The site on this target poses a mixed chemical problem. Its helices carry hydrophobic side chains alongside lysine, glutamate and glutamine, so a binder has to cover greasy surface without stranding polar groups away from water. The target is an MIT domain-containing protein from a Patescibacteria bacterium, possibly just one domain of it, and the binder is a nanobody (VHH).

Target sequence: MEIETGKFKKARQLDTILEKADQEKDPKRAIDYYLEAFSFITRNNFELERKDEIKNKIKALQARIELGIPSDKS

Starting nanobody: DVQLQESGGGSVQAGGSLTLSCTASGLTSSDIRMGWYRQAPGKERELIATIWDDGTPAYKDSVQGRFIITRDNTGDNTKSTVTLQMNRLKPEDTAVYYCNTRNYLTREETWGQGTRVTVSS

Backbone model:
């Protein structure tokens, strides 16, 4: 029960980071939040399958900032 | 330690082609993006192409359709060869070209020594 409570708390923490990343209009700050989520998943050995999703978000944002390619976020 | 070695630079007439190569060693699982930058005399270094560990490429508009970036990882992923095929070269492509890696856990970047490309009109 306490282990389930801790897992629920970690899931909420990850979702909070991702919500900030998804809502951030500055692409550089959005990348920082996605990197925070990437680090959180790695440190906690938690929902590792989501790393590829986060990597794809970073790819799109960096393409916009560094290469001038339109982002999915507007 | 990540180490990068560029090669393939040289002189070519406008309309010609060159192929640049970058061999990388000492990569970790967090060294997932590699890229090519270039710096013309008196200009800032600019990113022109990227390639990710899964082979996904992206290009700056000025080289899109003319340059092709590819990546070949070794079986243990500690080594990689990145290739930049440059076609229909123009005098404005004249620059020193740098290979780069970015570590996405530490945010550290590693740079090669650069290879000079000169395109004559």
């Amino acid at each position: 029960m306490e282990i389930e409570t801790g897992k629920f708390k970690k899931a909420r923490q990850l979702d909070t980071i991702l919500e900030k990343a998804d809502q951030e209009k500055d692409p550089k700050r959005a990348i920082d939040y996605y990197l925070e989520a990437f680090s959180f998943i790695t440190r906690n050995n938690f929902e590792l399958e989501r790393k590829d999703e986060i990597k794809n978000k970073i790819k799109a944002l960096q393409a916009r900032i560094e290469l001038g390619i339109p982002s999915d976020k507007s | 330690d990540v180490q990068l070695q560029e090669s393939g630079g040289g002189s070519v007439q406008a309309g010609g082609s060159l192929t640049l190569s970058c061999t990388a060693s000492g990569l970790t699982s967090s060294d997932i993006r590699m890229g090519w930058y270039r710096q013309a005399p008196g200009k800032e270094r600019e990113l022109i192409a990227t390639i990710w560990d899964d082979g996904t490429p992206a290009y700056k508009d000025s080289v899109q359709g003319r340059f092709i970036i590819t990546r070949d990882n070794t079986g243990d992923n500690t080594k990689s060869t990145v290739t930049l095929q440059m076609n229909r070269l123009k005098p404005e492509d004249t620059a020193v070209y740098y290979c780069n890696t970015r570590n996405y856990l530490t945010r550290e970047e590693t740079w090669g020594q650069g290879t000079r490309v000169t395109v004559s009109s």

None of these nanobodies has been made or assayed, so every structure and binding effect is a prediction. Residues are numbered sequentially along each chain, without an antibody numbering scheme. Each mutant is built on the best design so far, the incumbent. At first that is the starting nanobody, which cannot be placed on the target with confidence.

## Mutant 1: positions 52 and 58

Trp52Tyr/Ala58Met is predicted to be harmful. Both swaps lie in CDR2, the second of the three binding loops, where one shrinks an aromatic side chain and the other lengthens a methyl into a flexible hydrophobic arm. Neither design has a reliable pose, so contacts cannot explain the loss.

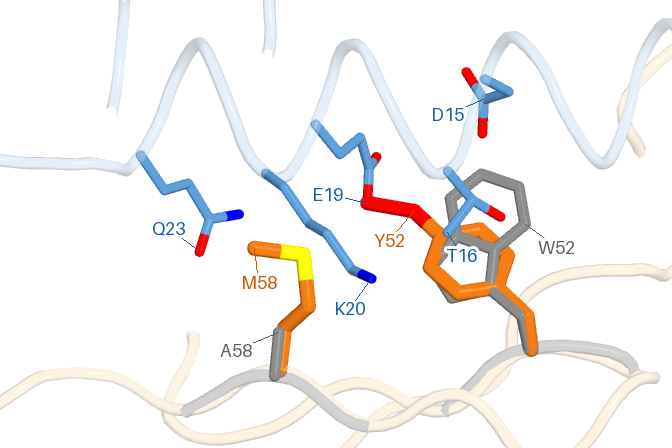
Trp52Tyr/Ala58Met, with the old binder laid onto the new pose, old side chains in gray, new ones in orange, and target Asp15, Thr16, Glu19, Lys20 and Gln23 in blue. Each close-up shows one of several predicted models, with close polar atoms joined by dashes; a bond that most other predictions lack is treated as absent in the text.

## Mutant 2: positions 52 and 105

With Trp52Glu/Leu105Thr, predicted affinity stays about level. Two hydrophobic side chains, in CDR2 and CDR3, become polar, and the placement remains uncertain. A tie between two poorly placed designs says little about what either position needs, and the starting nanobody stays.

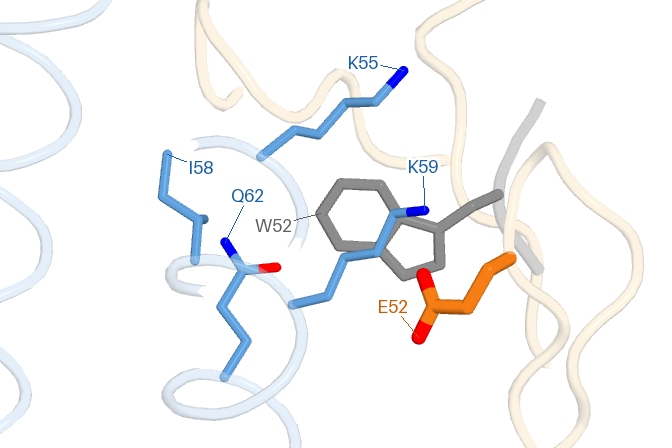
Trp52Glu, shown with target Lys55, Ile58, Lys59 and Gln62.

## Mutant 3: positions 53 and 59

Asp53Arg/Tyr59Arg scores below the incumbent. CDR2 loses an acid and gains two positive charges. That might sit badly with a lysine-rich target, but there is no dependable pose to support the inference.

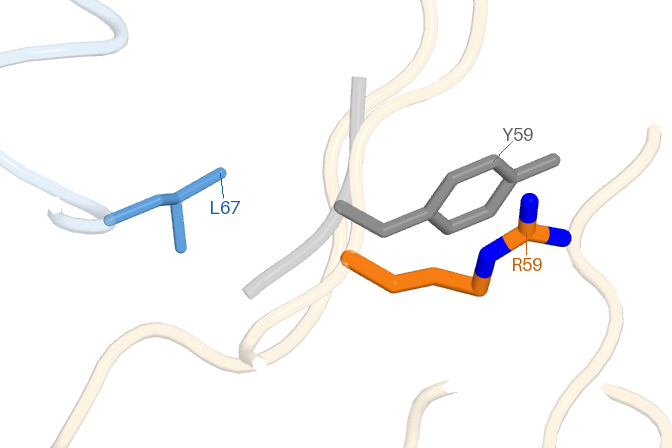
Tyr59Arg, shown with target Leu67.

## Mutant 4: positions 53 and 102

Asp53Gly/Arg102Tyr is predicted to be harmless, though no real help. It removes a negative charge from CDR2 and a positive one from CDR3, leaving the net charge as it was. The binding geometry is still unresolved, and neither swap is kept.

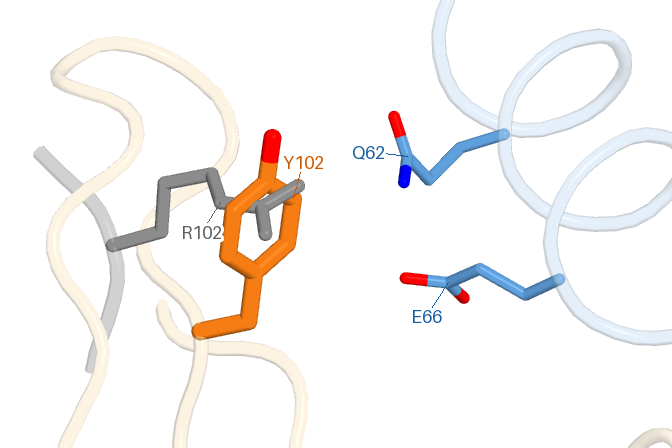
Arg102Tyr, with Gln62 and Glu66 of the target.

## Mutant 5: positions 32 and 59

Ile32Leu/Tyr59Pro is a poorer predicted binder. The CDR1 swap only moves a side-chain branch, while proline in CDR2 removes a ring and restricts the backbone. Proline is the more drastic change, but with no trustworthy pose the cause stays open.

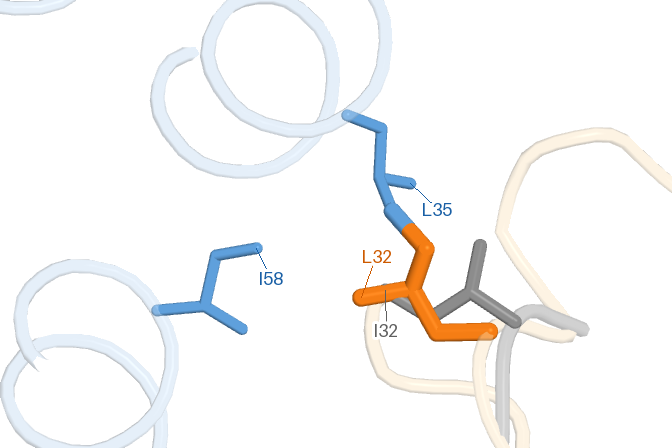
Ile32Leu, with the old binder overlaid on the new pose and target Leu35 and Ile58 drawn.

## Mutant 6: positions 55 and 105

With Gly55Leu/Leu105Ile, the modelled interaction gets much stronger. The nanobody now takes up a well-defined position, in which Ile105 of CDR3 rests against target Leu35 and Phe38. Isoleucine branches closer to the backbone than leucine does, and that shape may fit this hydrophobic patch better.

The binder's new Leu55 makes no consistent contact with the target, although replacing a glycine could stiffen CDR2 and help indirectly. The credit cannot be divided, and both swaps pass into the new incumbent.

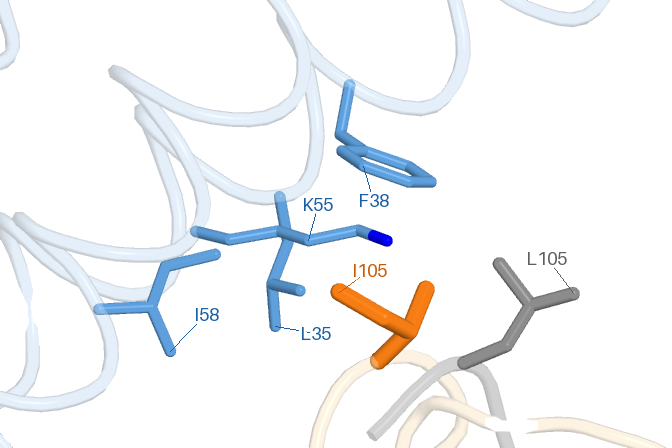
Leu105Ile, with the old binder overlaid on the new pose and target Leu35, Phe38, Lys55 and Ile58 drawn.

## Mutant 7: positions 31 and 59

Asp31Val/Tyr59Val lowers predicted affinity. In the incumbent, Asp31 of CDR1 forms a salt bridge with target Lys55. Valine cannot pair with a charge and leans on target Phe38 instead. Binder position 59 only grazes target Leu67 with either side chain.

Other contacts rearrange. The binder's Asp53 moves its salt bridge from target Lys59 to Lys55, and its Thr56 gains a hydrogen bond to that Lys59. Its Tyr104 leaves both lysines and hydrogen-bonds to target Gln62. The new contacts apparently fail to repay those lost, and the incumbent stands.

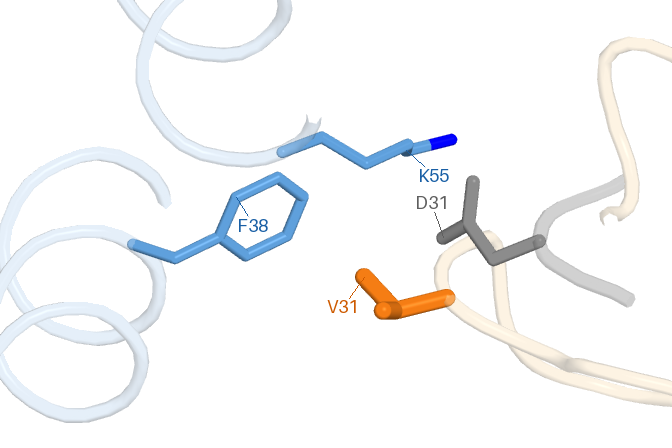
Asp31Val, shown with target Phe38 and Lys55.

## Mutant 8: positions 58 and 59

Ala58Arg/Tyr59Phe is predicted to be helpful. The binder's Ala58 only brushes target Leu67 and Ile69, whereas arginine lies against target Ala63. No salt bridge appears for it, which suggests that its long side chain serves here as packing surface. Elsewhere, binder Arg33 gains close contact with target Glu66.

Phe59, which lacks tyrosine's hydroxyl, stays at the fringe of target Leu67. The contacts therefore point toward Arg58, though the pair does not isolate it. Both swaps are carried forward.

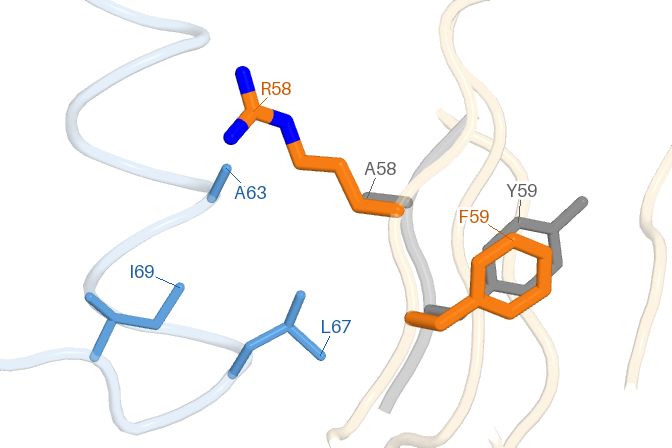
Ala58Arg/Tyr59Phe, with Ala63, Leu67 and Ile69 of the target.

## Mutant 9: positions 52 and 54

Trp52Leu/Asp54Gln scores far below the incumbent. Before the swaps, binder Trp52 spreads across target Lys59, Gln62 and Ala63, while binder Asp54 forms a salt bridge with the same lysine. Afterward the nanobody has no reliable placement. Leucine lacks the broad, flat ring and glutamine lacks the charge, so CDR2 probably loses two holds on one stretch of helix. The mutant is dropped.

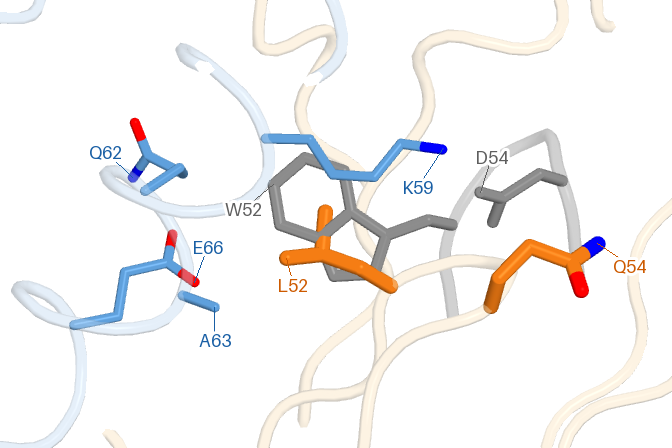
Trp52Leu/Asp54Gln, shown with target Lys59, Gln62, Ala63 and Glu66.

## Mutant 10: positions 33 and 58

Arg33Trp/Arg58Lys makes a much poorer predicted binder. Tryptophan in CDR1 still touches target Glu66 but cannot reproduce arginine's salt bridge, and a new hydrogen bond to that glutamate from binder Tyr37 does not rescue the design. In CDR2, Lys58 settles on target Leu67 instead of Ala63.

Covering a carboxylate while removing its countercharge is a plausible cause of the loss, though the lysine may contribute too. Both arginines stay.

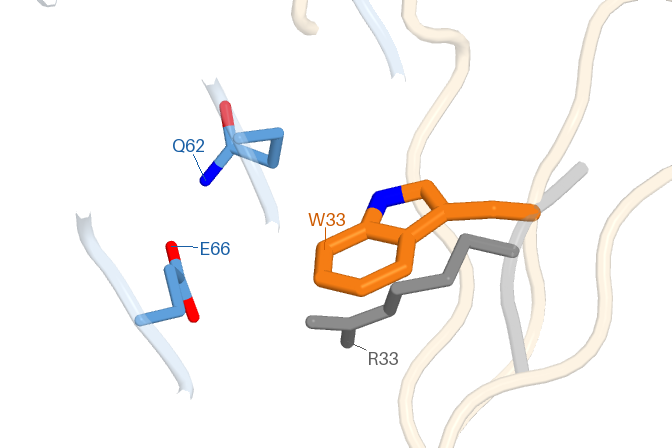
Arg33Trp, with Gln62 and Glu66 of the target.

## Mutant 11: positions 31 and 52

With Asp31Ile/Trp52Gly, the modelled interaction gets much weaker. Binder Ile31 touches target Lys55 without balancing its charge. Gly52 has no side chain to cover target Lys59, Gln62 and Ala63, and makes no lasting contact.

The effects spread along the interface. Binder Asp54 loses its salt bridge to target Lys59, and at target Glu66 the binder loses both the Arg102 salt bridge and the Arg33 packing. Binder Tyr104 does gain contact with target Gln62. The ring at 52 may help position its neighbours, but either swap could be involved, and neither is kept.

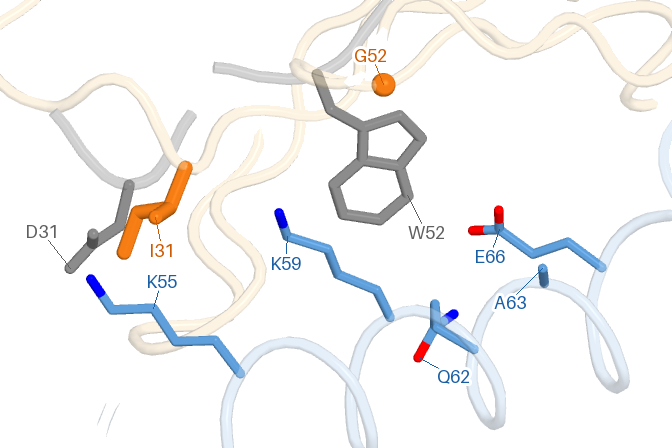
Asp31Ile/Trp52Gly, shown with target Lys55, Lys59, Gln62, Ala63 and Glu66.

## Mutant 12: positions 52 and 102

For Trp52Phe/Arg102Phe, predicted affinity is higher. Phe52 covers the same target residues as tryptophan, namely Lys59, Gln62 and Ala63, so a single ring seems sufficient. In CDR3, position 102 exchanges a salt bridge with target Glu66 for ring contact with target Gln62.

Binder Arg107 also changes partners, giving up a salt bridge to target Asp32 and hydrogen-bonding to Gln62, while binder Tyr104 loses contact with target Lys55. Arg102 may be dispensable because binder Arg33 still balances the glutamate's charge. The two swaps share the credit, and this mutant becomes the incumbent.

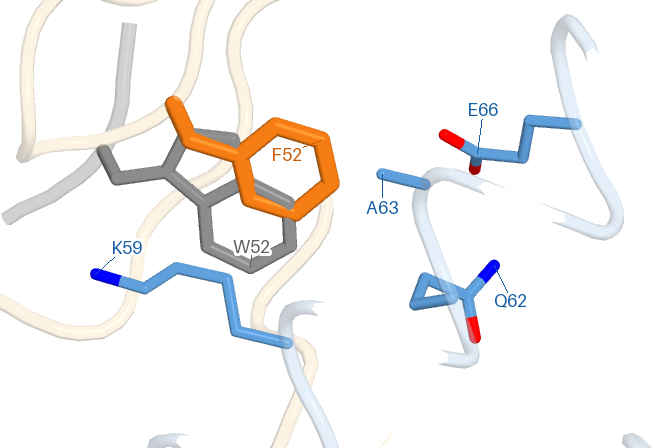
Trp52Phe, with Lys59, Gln62, Ala63 and Glu66 of the target.

## Mutant 13: positions 31 and 33

Asp31Gln/Arg33Thr is predicted to be very harmful. The incumbent's CDR1 makes two salt bridges, from Asp31 to target Lys55 and from Arg33 to target Glu66. With both side chains neutral, the pose becomes uncertain. Glutamine and threonine can still form hydrogen bonds, which suggests that polarity alone cannot replace this pair's charge and reach. The incumbent is unchanged.

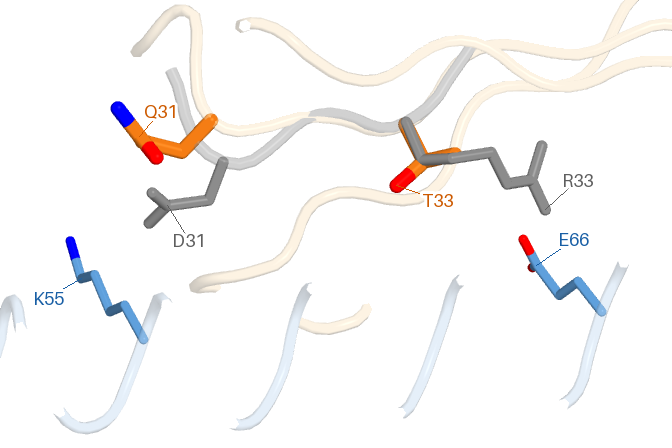
Asp31Gln/Arg33Thr, with the mutant laid onto the earlier design's pose and target Lys55 and Glu66 drawn.

## Mutant 14: positions 31 and 104

Asp31Ala/Tyr104Ala leaves predicted affinity far lower. Trimming both side chains to a methyl removes the acid that pairs with target Lys55 and the CDR3 ring that lies along target Lys59, and no clear binding mode remains. Lysine offers both a charged tip and a hydrocarbon stem, and this mutant likely suffers from giving up one contact of each kind. It is set aside.

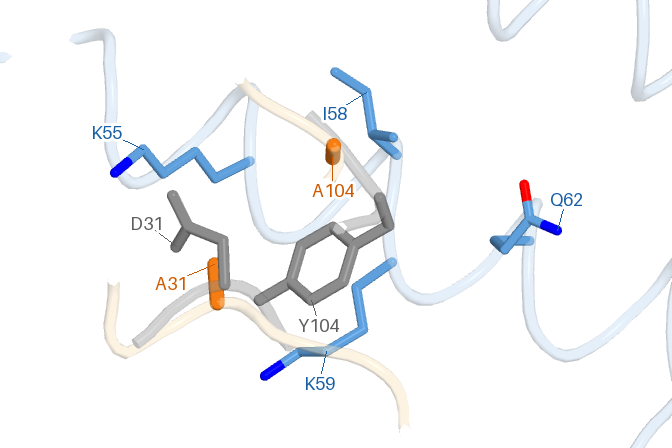
Asp31Ala/Tyr104Ala, with the mutant laid onto the earlier design's pose and target Lys55, Ile58, Lys59 and Gln62 drawn.

## Mutant 15: positions 59 and 105

Phe59Val/Ile105Asp is a far poorer predicted binder. The incumbent's Ile105 nestles among target Phe38, Lys55 and Ile58. Aspartate instead touches and hydrogen-bonds to target Thr42 and forms a salt bridge with target Lys51, and the pose shifts. Binder Asp31 now reaches target Phe38 and Lys51, binder Asp53 pairs with target Lys55, and binder Phe52 comes away from target Gln62 and Ala63.

Position 59 of the binder still only skims target Leu67, so the likelier cause is a charge placed at a largely hydrophobic patch. New salt bridges can accompany a worse fit overall. Neither swap is retained.

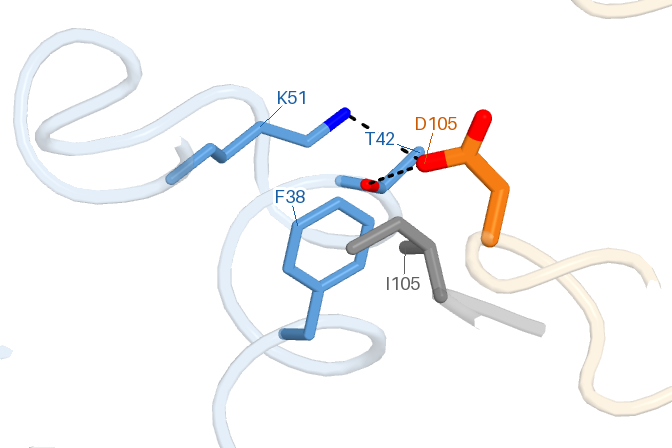
Ile105Asp, with the old binder overlaid on the new pose and target Phe38, Thr42 and Lys51 drawn.

## Mutant 16: positions 102 and 104

Phe102Arg/Tyr104Phe scores far below the incumbent. Beforehand, binder Phe102 lies on target Gln62 and binder Tyr104 on target Lys59, but the mutant cannot be placed reliably. Earlier designs hold a defined pose with Arg102, which casts some suspicion on the missing tyrosine hydroxyl. Those designs also carry Trp52, however, and the incumbent shows no hydrogen bond from Tyr104 to the target. The contacts do not explain a loss this large, and both swaps are discarded.

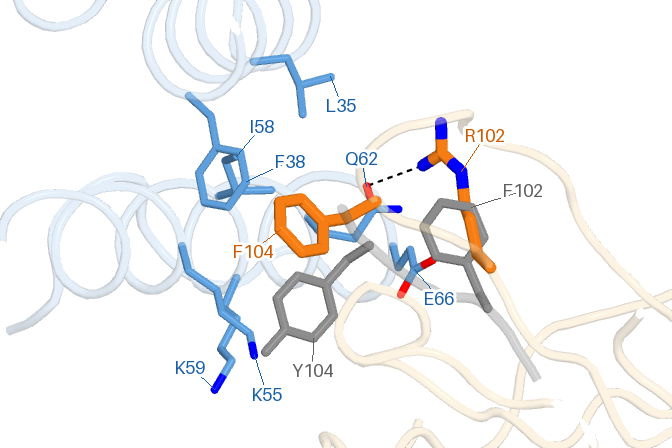
Phe102Arg/Tyr104Phe, shown with target Leu35, Phe38, Lys55, Ile58, Lys59, Gln62 and Glu66.

## What the target asks of a binder

The best design overall is mutant 12, a far better predicted binder than the starting nanobody, with a confidently modelled interface. It carries Trp52Phe/Gly55Leu/Ala58Arg/Tyr59Phe/Arg102Phe/Leu105Ile.

Final sequence: DVQLQESGGGSVQAGGSLTLSCTASGLTSSDIRMGWYRQAPGKERELIATIFDDLTPRFKDSVQGRFIITRDNTGDNTKSTVTLQMNRLKPEDTAVYYCNTFNYITREETWGQGTRVTVSS

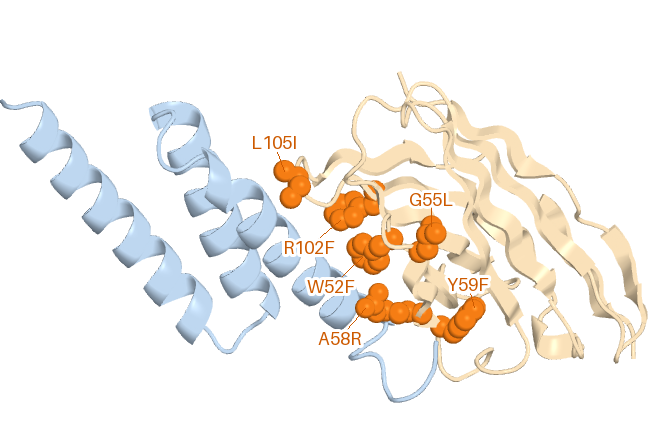
The whole final complex, with the target in pale blue, the binder in pale orange and the side chains that differ from the start as orange spheres.

The predictions favor a branched hydrophobic residue at binder position 105, with isoleucine against target Phe38, Lys55 and Ile58. They also favor aromatic rings along the target helix, with the binder's Phe52, Phe102 and Tyr104 together covering target Lys59, Gln62 and Ala63. A long side chain at binder position 58, here arginine, extends the contact to target Ala63, Leu67 and Pro70. The binder's Thr50 and framework Leu47 also meet that Leu67, while its Arg107 lies on target Leu35 and hydrogen-bonds to target Gln62.

Around this packing, the favored designs match the target's charges. Binder Asp31 pairs with target Lys55, binder Asp53 and Asp54 with target Lys59, and binder Arg33 with target Glu66. Binder positions 55 and 59 make little direct contact, so their preferences are less clear.

Because every swap comes with a partner, advice on any one position is an inference. Within that limit, the predictions argue against neutralizing binder positions 31, 33 or 54, removing the ring at 52, altering Tyr104, or putting an acid at 105. They favor a binder that covers the helical surface with nonpolar side chains while giving target Lys55, Lys59 and Glu66 each an opposite charge.